# Designing a minibinder against a DUF3630 domain

A surface made of short strands and loops poses a mixed chemical problem. Its tyrosine rings are largely nonpolar, its charged and amide side chains are at home in water, and its small residues leave the backbone exposed. A binder must make up for the water it displaces from all of them. The site here was such a surface, on a DUF3630 domain-containing protein from Paraferrimonas, and the sequence shown may be just one domain of that protein.

Target sequence: MKLTCQLDQQQGTLSLAGDLPDYDDFSDFGERLTQALEIRVVERQSGADRHQWSLDFEGSRLRLHFEGYSSAVWFELEDRSETELLSYLGRRIEGGLSL

The starting design was a helical minibinder of 94 residues: SIEKEIEKVKEEIGEVLAKVWELFKEIEAKGLDPKKVKELKKRVHDIVKHLNKLLKDEEKAKNEEELKKILEEMKKDLEELEEIQKEKEEILKQ

Modelled complex:
């Protein structure tokens, strides 16, 4: 995966850019991404044009979003104060998941 | 301008899709009419695929006439999404 990240501390989000999946490919992408980051997937929801996965990383809750109209993928914190978690994930992802 | 109208319609489409998503979640949490919900999901999915094609066509458009055609197709998709939003709101009224 060759991805870059953009952190938004105010919104508590980490947006991904680069070679992103489409709607049909998202599930494989999400499984590979969460497995590589060692994040537990708690629940998977799929709508007509998007996916929303509830995640648990070492006791911290967040969501992984896919939106098909804009082809956007992002993480969203449940607790916005945990922005260091997003900074960590961003570094792992931009490092080619070799961290 | 035609470009500004396209951008306005794009924004409106995004807003309706977000509302449609939230309505889907509410309907599913209440267990309402699962057969109709599946049908509506299919309609939205197909509309979004068509919208993605229109967005690619916009990047390649060479003149105002092609942009006007794209705009009219986007407006038709928006109208269908708004119809779906209304159908979901009616389901929630019981």
């Amino acid at each position: 995966m060759k991805l870059t990240c953009q952190l938004d501390q105010q919104q508590g989000t980490l947006s991904l850019a680069g070679d992103l999946p489409d709607y049909d490919d998202f599930s494989d992408f999400g499984e590979r991404l969460t497995q590589a980051l060692e994040i537990r997937v708690v629940e998977r929801q799929s709508g007509a044009d998007r996916h929303q996965w509830s995640l648990d990383f070492e006791g911290s809750r967040l969501r992984l979003h896919f939106e098909g109209y804009s082809s956007a993928v992002w993480f969203e914190l449940e607790d916005r104060s945990e922005t260091e978690l997003l900074s960590y994930l961003g570094r792992r992802i931009e490092g080619g998941l070799s961290l | 301008s035609i470009e500004k109208e396209i951008e306005k319609v794009k924004e409106e489409i995004g807003e309706v899709l977000a509302k449609v998503w939230e309505l889907f979640k509410e309907i599913e949490a209440k267990g309402l009419d699962p057969k109709k919900v599946k049908e509506l999901k299919k309609r939205v999915h197909d509309i979004v695929k068509h919208l993605n094609k229109l967005l690619k066509d916009e990047e390649k458009a060479k003149n105002e006439e092609e942009l006007k055609k794209i705009l009219e197709e986007m407006k038709k998709d928006l109208e269908e999404l708004e119809e779906i939003q209304k159908e979901k709101e009616e389901i929630l009224k019981q």

Its first two helices faced the target. Each step made substitutions in the working design, meaning the best design so far. All structures and changes in binding were computed, and none was measured.

## Step 1: Leu17Phe, His45Phe and Leu55Ile

Binder Leu17 and Leu55, which both lay against target Tyr69, became phenylalanine and isoleucine. His45, which touched target Tyr23 and hydrogen-bonded to the Ala48 backbone, became phenylalanine.

Predicted affinity was lower, and the starting design was kept. The variant could not be placed reliably on the target. Phenylalanine cannot make histidine's side-chain hydrogen bond, which may have contributed.

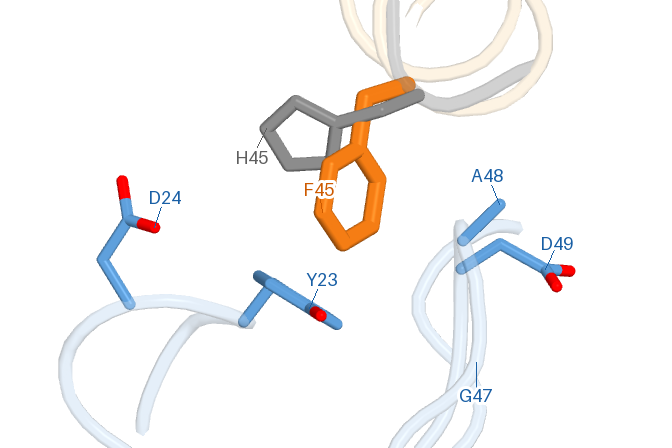
His45Phe is overlaid on the earlier pose, with the old side chain gray, the new one orange, and target residues including Tyr23 and Ala48 blue. Only one of the repeated predictions is pictured each time, with dashes for its possible hydrogen bonds; the description keeps to bonds found in a majority of the models.

## Step 2: Lys10Leu, Ile13Trp and Gly14Tyr

These substitutions in helix 1 all faced target Tyr69. Binder Lys10 had made a backbone hydrogen bond to it, Ile13 had rested against it, and Gly14 had grazed it.

The variant was a poorer predicted binder and was dropped. No dependable binding geometry emerged, possibly because the added rings crowded the tyrosine.

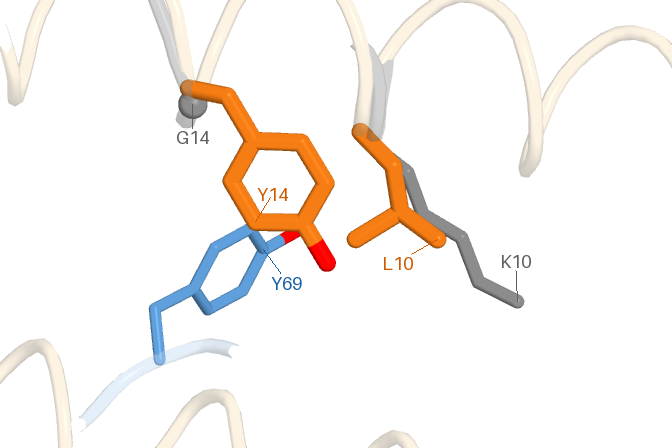
Gly14Tyr and Lys10Leu are overlaid on the earlier pose beside target Tyr69.

## Step 3: Lys10Trp, Trp21Gln and Val44Phe

Binder Lys10 had its backbone bond to target Tyr69, Trp21 covered target Gly47, Arg50 and Gln52, and Val44 met target Ala48.

Replacing them was computed to be unfavorable, so the working design stood. The new contacts were uncertain, but glutamine may have been a poor substitute for a broad aromatic face.

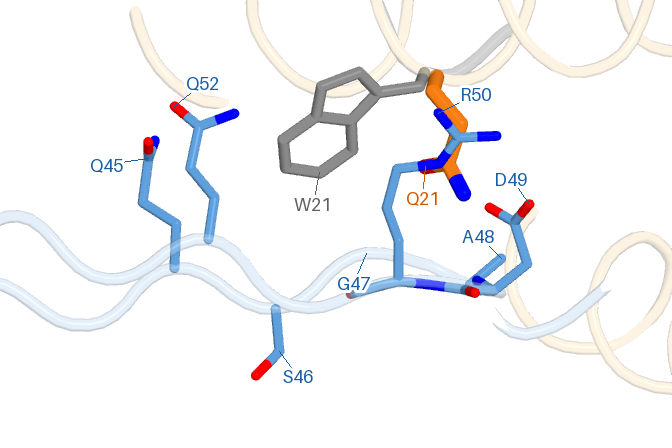
Trp21Gln is overlaid on the earlier pose near target Gly47, Arg50 and Gln52.

## Step 4: Asn52Glu

Asn52 in helix 2, hydrogen-bonded to the backbone of target Gly68, became glutamate.

This substitution alone was predicted to weaken binding and was discarded. Although the complex was not modelled with confidence, chemistry suggests a reason: a glutamate side chain cannot donate a hydrogen bond, and it brings negative charge toward a site containing target Asp49.

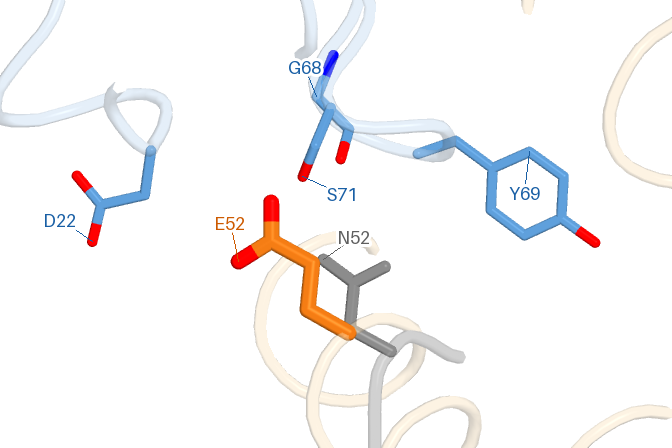
Asn52Glu is shown with target Asp22, Gly68, Tyr69 and Ser71.

## Step 5: Ala18Val, Lys25Glu and Asn52Ser

Binder Ala18 had lightly touched target Arg50, Lys25 had just reached target Gln45 and Gln52, and Asn52 had bonded to the target's Gly68 backbone.

The set was predicted to be harmful and was not kept. Its placement was unreliable. Serine may have been too short for the backbone bond, or the charge reversal at position 25 may have been costly.

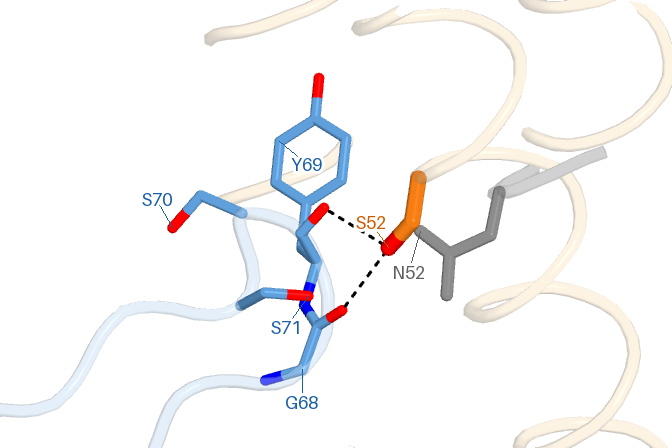
Asn52Ser is shown beside target Gly68, Tyr69, Ser70 and Ser71.

## Step 6: Phe24Tyr

Phe24 in helix 1 had no consistent contact with the target. The substitution added a hydroxyl to its ring.

Predicted affinity was higher, and Tyr24 entered the working design. It brushed target Ser46 and Gly47. A hydroxyl may suit that exposed backbone, though such light contact explains little.

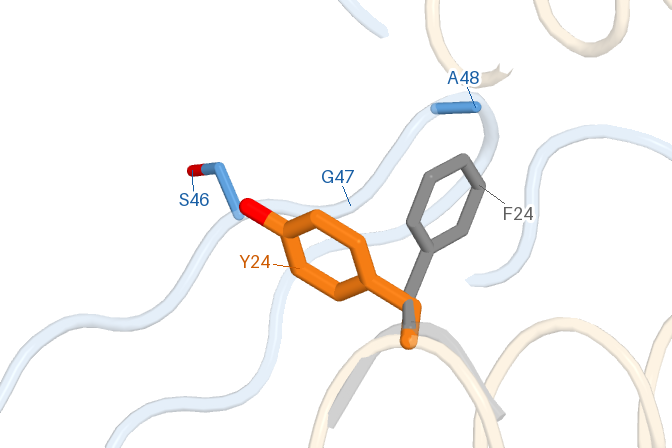
Phe24Tyr is shown with target Ser46, Gly47 and Ala48.

## Step 7: Leu17Thr and Leu51Gln

Binder Leu17 and Leu51 pressed on target Tyr69 from helices 1 and 2. Both became polar residues.

The result was a much poorer predicted binder with no trustworthy pose, and the leucines stayed. The pair of substitutions probably eroded the nonpolar surface that held the ring.

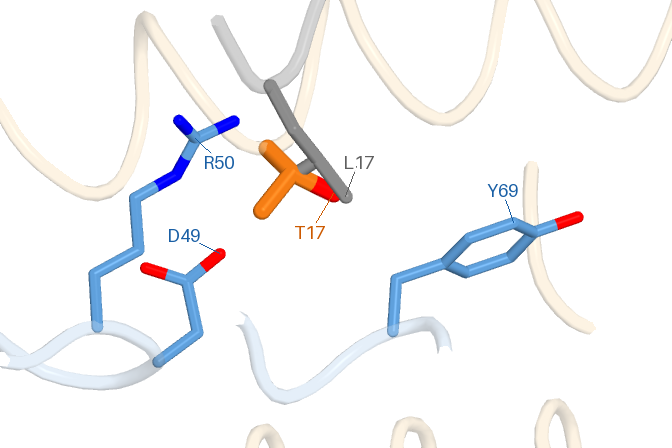
Leu17Thr is shown with target Asp49, Arg50 and Tyr69.

## Step 8: Leu17Gly, Tyr24Lys and Val48Arg

Binder Leu17 lay against target Tyr69, Tyr24 skimmed target Ser46 and Gly47, and Val48 contacted target Asp49 and Tyr69.

These substitutions were computed to be strongly unfavorable and were rejected. New contacts could not be assigned. Glycine removes a packing side chain and tends to destabilize helices, while the new charges may have been hard to bury.

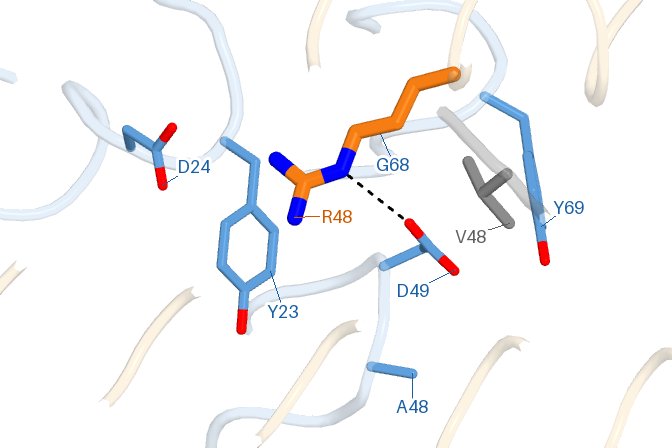
Val48Arg is shown near target Tyr23, Asp49 and Tyr69.

## Step 9: Gly14Lys, Trp21Phe and Asn52Lys

Binder Gly14 scarcely reached target Tyr69, Trp21 lay over target Gly47, Arg50 and Gln52, and Asn52 bonded to the target's Gly68 backbone.

Together the substitutions were predicted to strengthen binding, and all were carried forward. Lys14 now rested on target Tyr69, Phe21 kept the tryptophan's partners, and Lys52 only grazed target Gly68 and Tyr69. Binder Tyr24 settled onto target Gly47, and Lys25 gained a hydrogen bond to target Gln52. In exchange, binder Lys10 lost its backbone bond, and His45 lost its packing against target Tyr23 and Ala48.

Lysine's methylene groups can cover an aromatic ring, so Lys14 plausibly helped, but its share cannot be separated from the others.

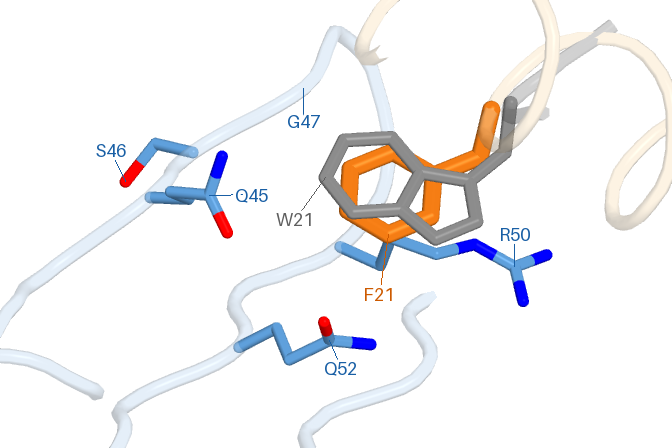
Trp21Phe is shown with target Gly47, Arg50 and Gln52.

## Step 10: Lys25Tyr and Leu55Ile

Binder Lys25 now leaned on target Gln45 and hydrogen-bonded to target Gln52, while Leu55 touched target Tyr69.

With both replaced, predicted affinity was far lower, and the working design was unchanged. No convincing complex was modelled. Tyrosine may have failed to reproduce lysine's hydrogen bond, and β-branched isoleucine may have fitted less well than leucine.

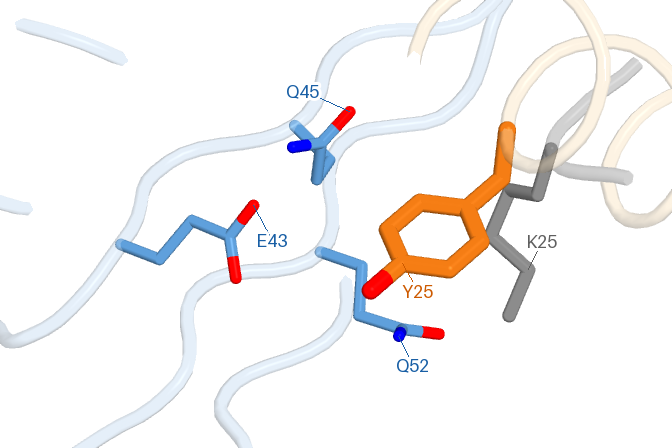
Lys25Tyr is shown with target Glu43, Gln45 and Gln52.

## Step 11: Leu55Lys and Asn63Ser

Leu55 in helix 2 sat against target Tyr69, whereas Asn63, in a binder loop, had no lasting target contact.

The pair was predicted to be helpful and joined the working design. Lys55 still lay against target Tyr69 and also hydrogen-bonded to its backbone, and binder Val48 regained contact with that tyrosine. Ser63 stayed out of the interface, making Lys55 the likelier contributor, although it was not tested alone.

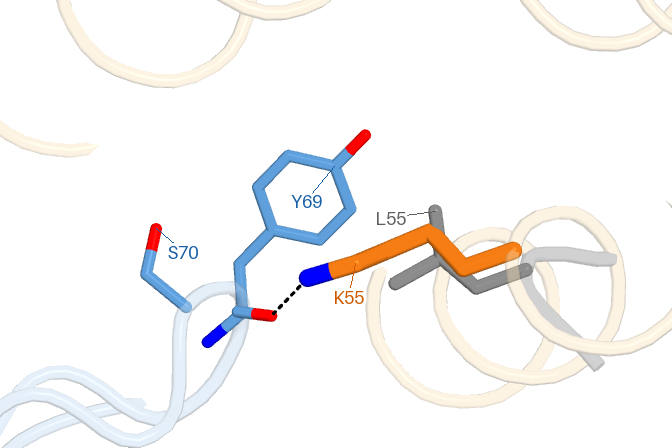
Leu55Lys is shown beside target Tyr69 and Ser70.

## Step 12: Val9Ile, Val48Tyr and Lys88Tyr

Binder Val48 touched target Asp49 and Tyr69. Neither Val9 in helix 1 nor Lys88 in helix 3 regularly met the target.

This variant was a better predicted binder and became the working design. Tyr48 spanned target Tyr23, Asp49 and Gly68, while Ile9 and Tyr88 remained outside the interface. Binder Lys10, Leu17 and His45 gained packing against target Tyr69, Asp49 and Tyr23, respectively, though Tyr24 lost a hydrogen bond it had acquired to the target's Ser46 backbone.

The ring at position 48 probably filled space beyond valine's reach, but the other substitutions could have acted through the binder's fold.

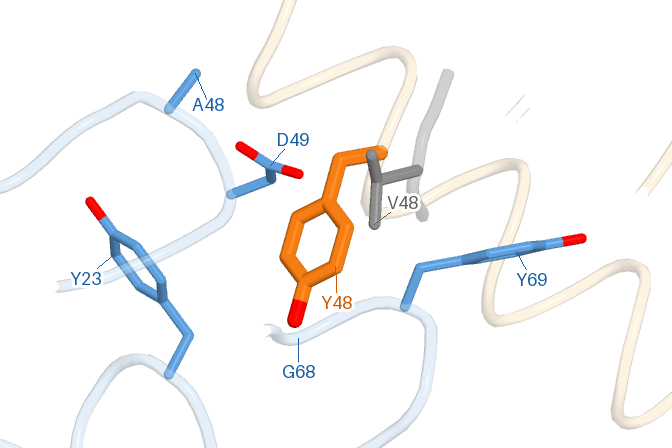
Val48Tyr is shown with target Tyr23, Asp49, Gly68 and Tyr69.

## Step 13: Lys14Leu, Tyr24Lys and Lys52Gln

Binder Lys14 rested on target Tyr69, and Tyr24 on target Gly47. By now Lys52 hydrogen-bonded to the target's Gly68 backbone and to Ser71.

The substitutions were predicted to weaken binding greatly and were not adopted. Leu14 contacted target Glu67 and Tyr69, but Lys24 only brushed target Ser46, and the binder's Gln52 found no stable partner. The binder shifted: Tyr48 met target Tyr69, while Lys41 lost its bond to the target's Ser46 backbone and its packing against Gly47 and Ala48. These losses likely outweighed the new contacts.

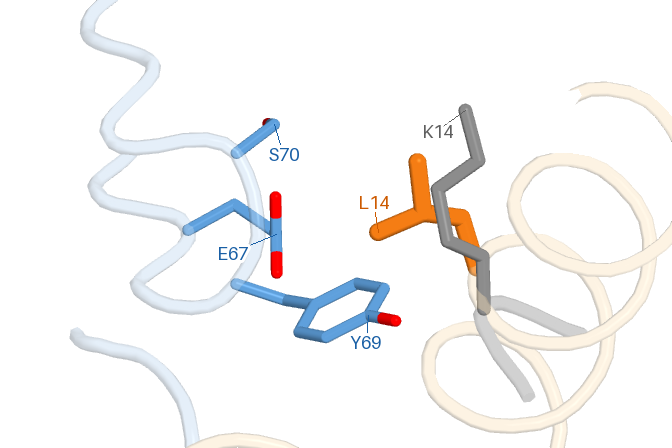
Lys14Leu is shown with target Glu67, Tyr69 and Ser70.

## Step 14: Tyr24Phe and Lys55Met

Binder Tyr24 covered target Gly47, and Lys55 both touched target Tyr69 and bonded to its backbone. Each substitution removed a polar tip.

The change was computed to be unfavorable and was set aside. Phe24 and Met55 kept the packing, but the hydrogen bond from position 55 disappeared. Binder Lys10 traded packing against target Tyr69 for a backbone bond to it. Given steps 6 and 11, both polar tips may have mattered.

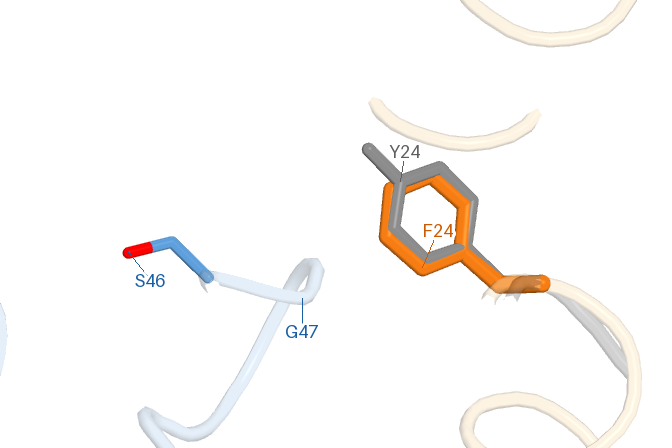
Tyr24Phe is shown beside target Ser46 and Gly47.

## Step 15: Ala18Ile and Lys55Leu

Binder Ala18, in glancing contact with target Arg50, became isoleucine. Lys55, packed and hydrogen-bonded against target Tyr69, reverted to leucine.

Predicted affinity was much lower, so the working design was retained. Ile18 still hardly reached target Arg50, Leu55 touched target Tyr69 without the hydrogen bond, and binder His45 lost packing against target Ala48. The missing bond probably contributed, but the contacts do not fully explain so large a drop.

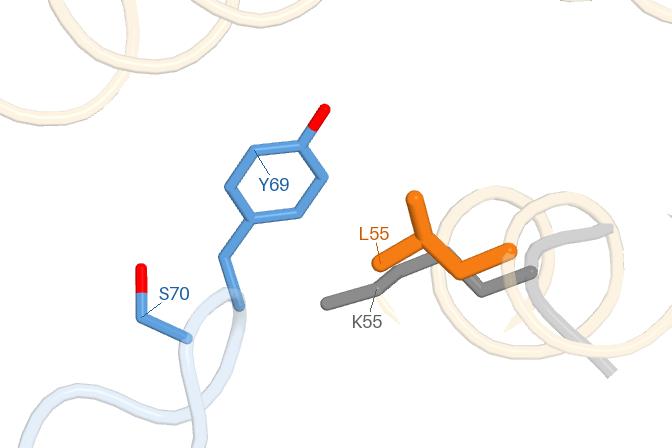
Lys55Leu is shown with target Tyr69 and Ser70.

## Step 16: Leu17Lys and Lys25Gly

Binder Leu17 lay against target Asp49 and Tyr69. Lys25 touched target Gln45 and hydrogen-bonded to target Gln52.

Their replacement was predicted to be very harmful and was not carried forward. The binding geometry was left in doubt. A charge at a nonpolar packing position and the loss of the Lys25 side chain are both plausible causes.

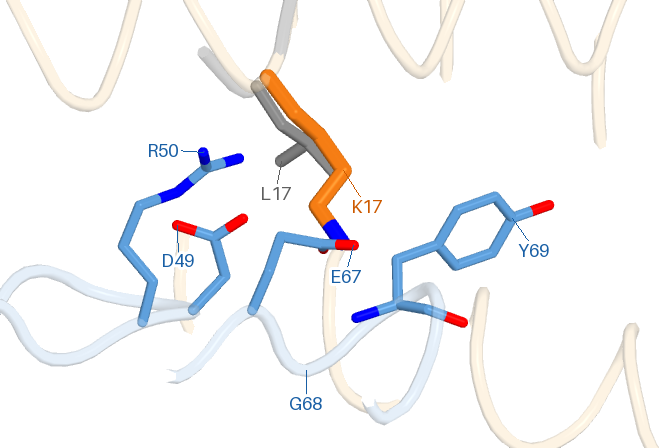
Leu17Lys is overlaid on the earlier pose near target Asp49, Arg50 and Tyr69.

## The resulting design

The best design came from step 12 and was a far better predicted binder than the start. It carried Val9Ile, Gly14Lys, Trp21Phe, Phe24Tyr, Val48Tyr, Asn52Lys, Leu55Lys, Asn63Ser and Lys88Tyr.

Its sequence: SIEKEIEKIKEEIKEVLAKVFELYKEIEAKGLDPKKVKELKKRVHDIYKHLKKLKKDEEKAKSEEELKKILEEMKKDLEELEEIQKEYEEILKQ

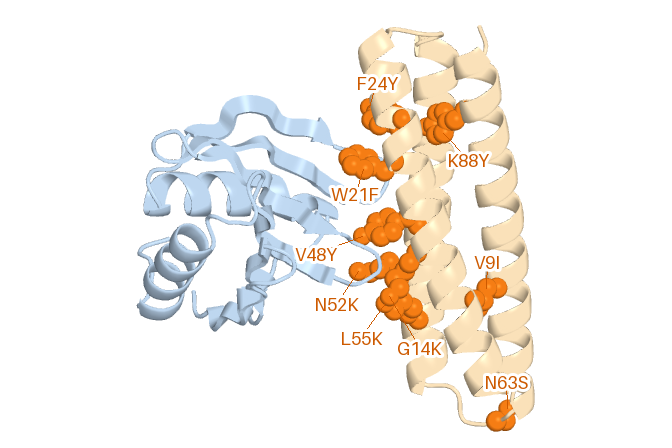
The whole complex is shown with the target pale blue, the binder pale orange, and side chains that differ from the start as orange spheres.

## What this target wants from a binder

The predictions favored surrounding target Tyr69 with hydrocarbon, supplied by binder Ile13, Leu17 and Leu51 and by the long chains of Lys10, Lys14 and Lys55. They also favored hydrogen-bond donors facing the target's backbone: binder Lys41, His45, Lys52 and Lys55 bonded to target Ser46, Ala48, Gly68 and Tyr69, respectively. Binder Lys52 also bonded to target Ser71, and Lys25 to target Gln52.

Aromatic rings were favored beside the target's glycines, with binder Phe21 and Tyr24 at Gly47, and Tyr48 reaching from Gly68 to target Tyr23 and Asp49. The binder's compact Val44 met target Ala48.

Predicted affinity fell whenever binder Leu17 or Lys25 was replaced, when position 24 became lysine, when position 52 became glutamate, serine or glutamine, and when Lys55 gave way to a nonpolar residue. Only Asn52Glu and Phe24Tyr were tested alone, so the clearest predicted preferences were to avoid glutamate at position 52 and to choose tyrosine over phenylalanine at position 24.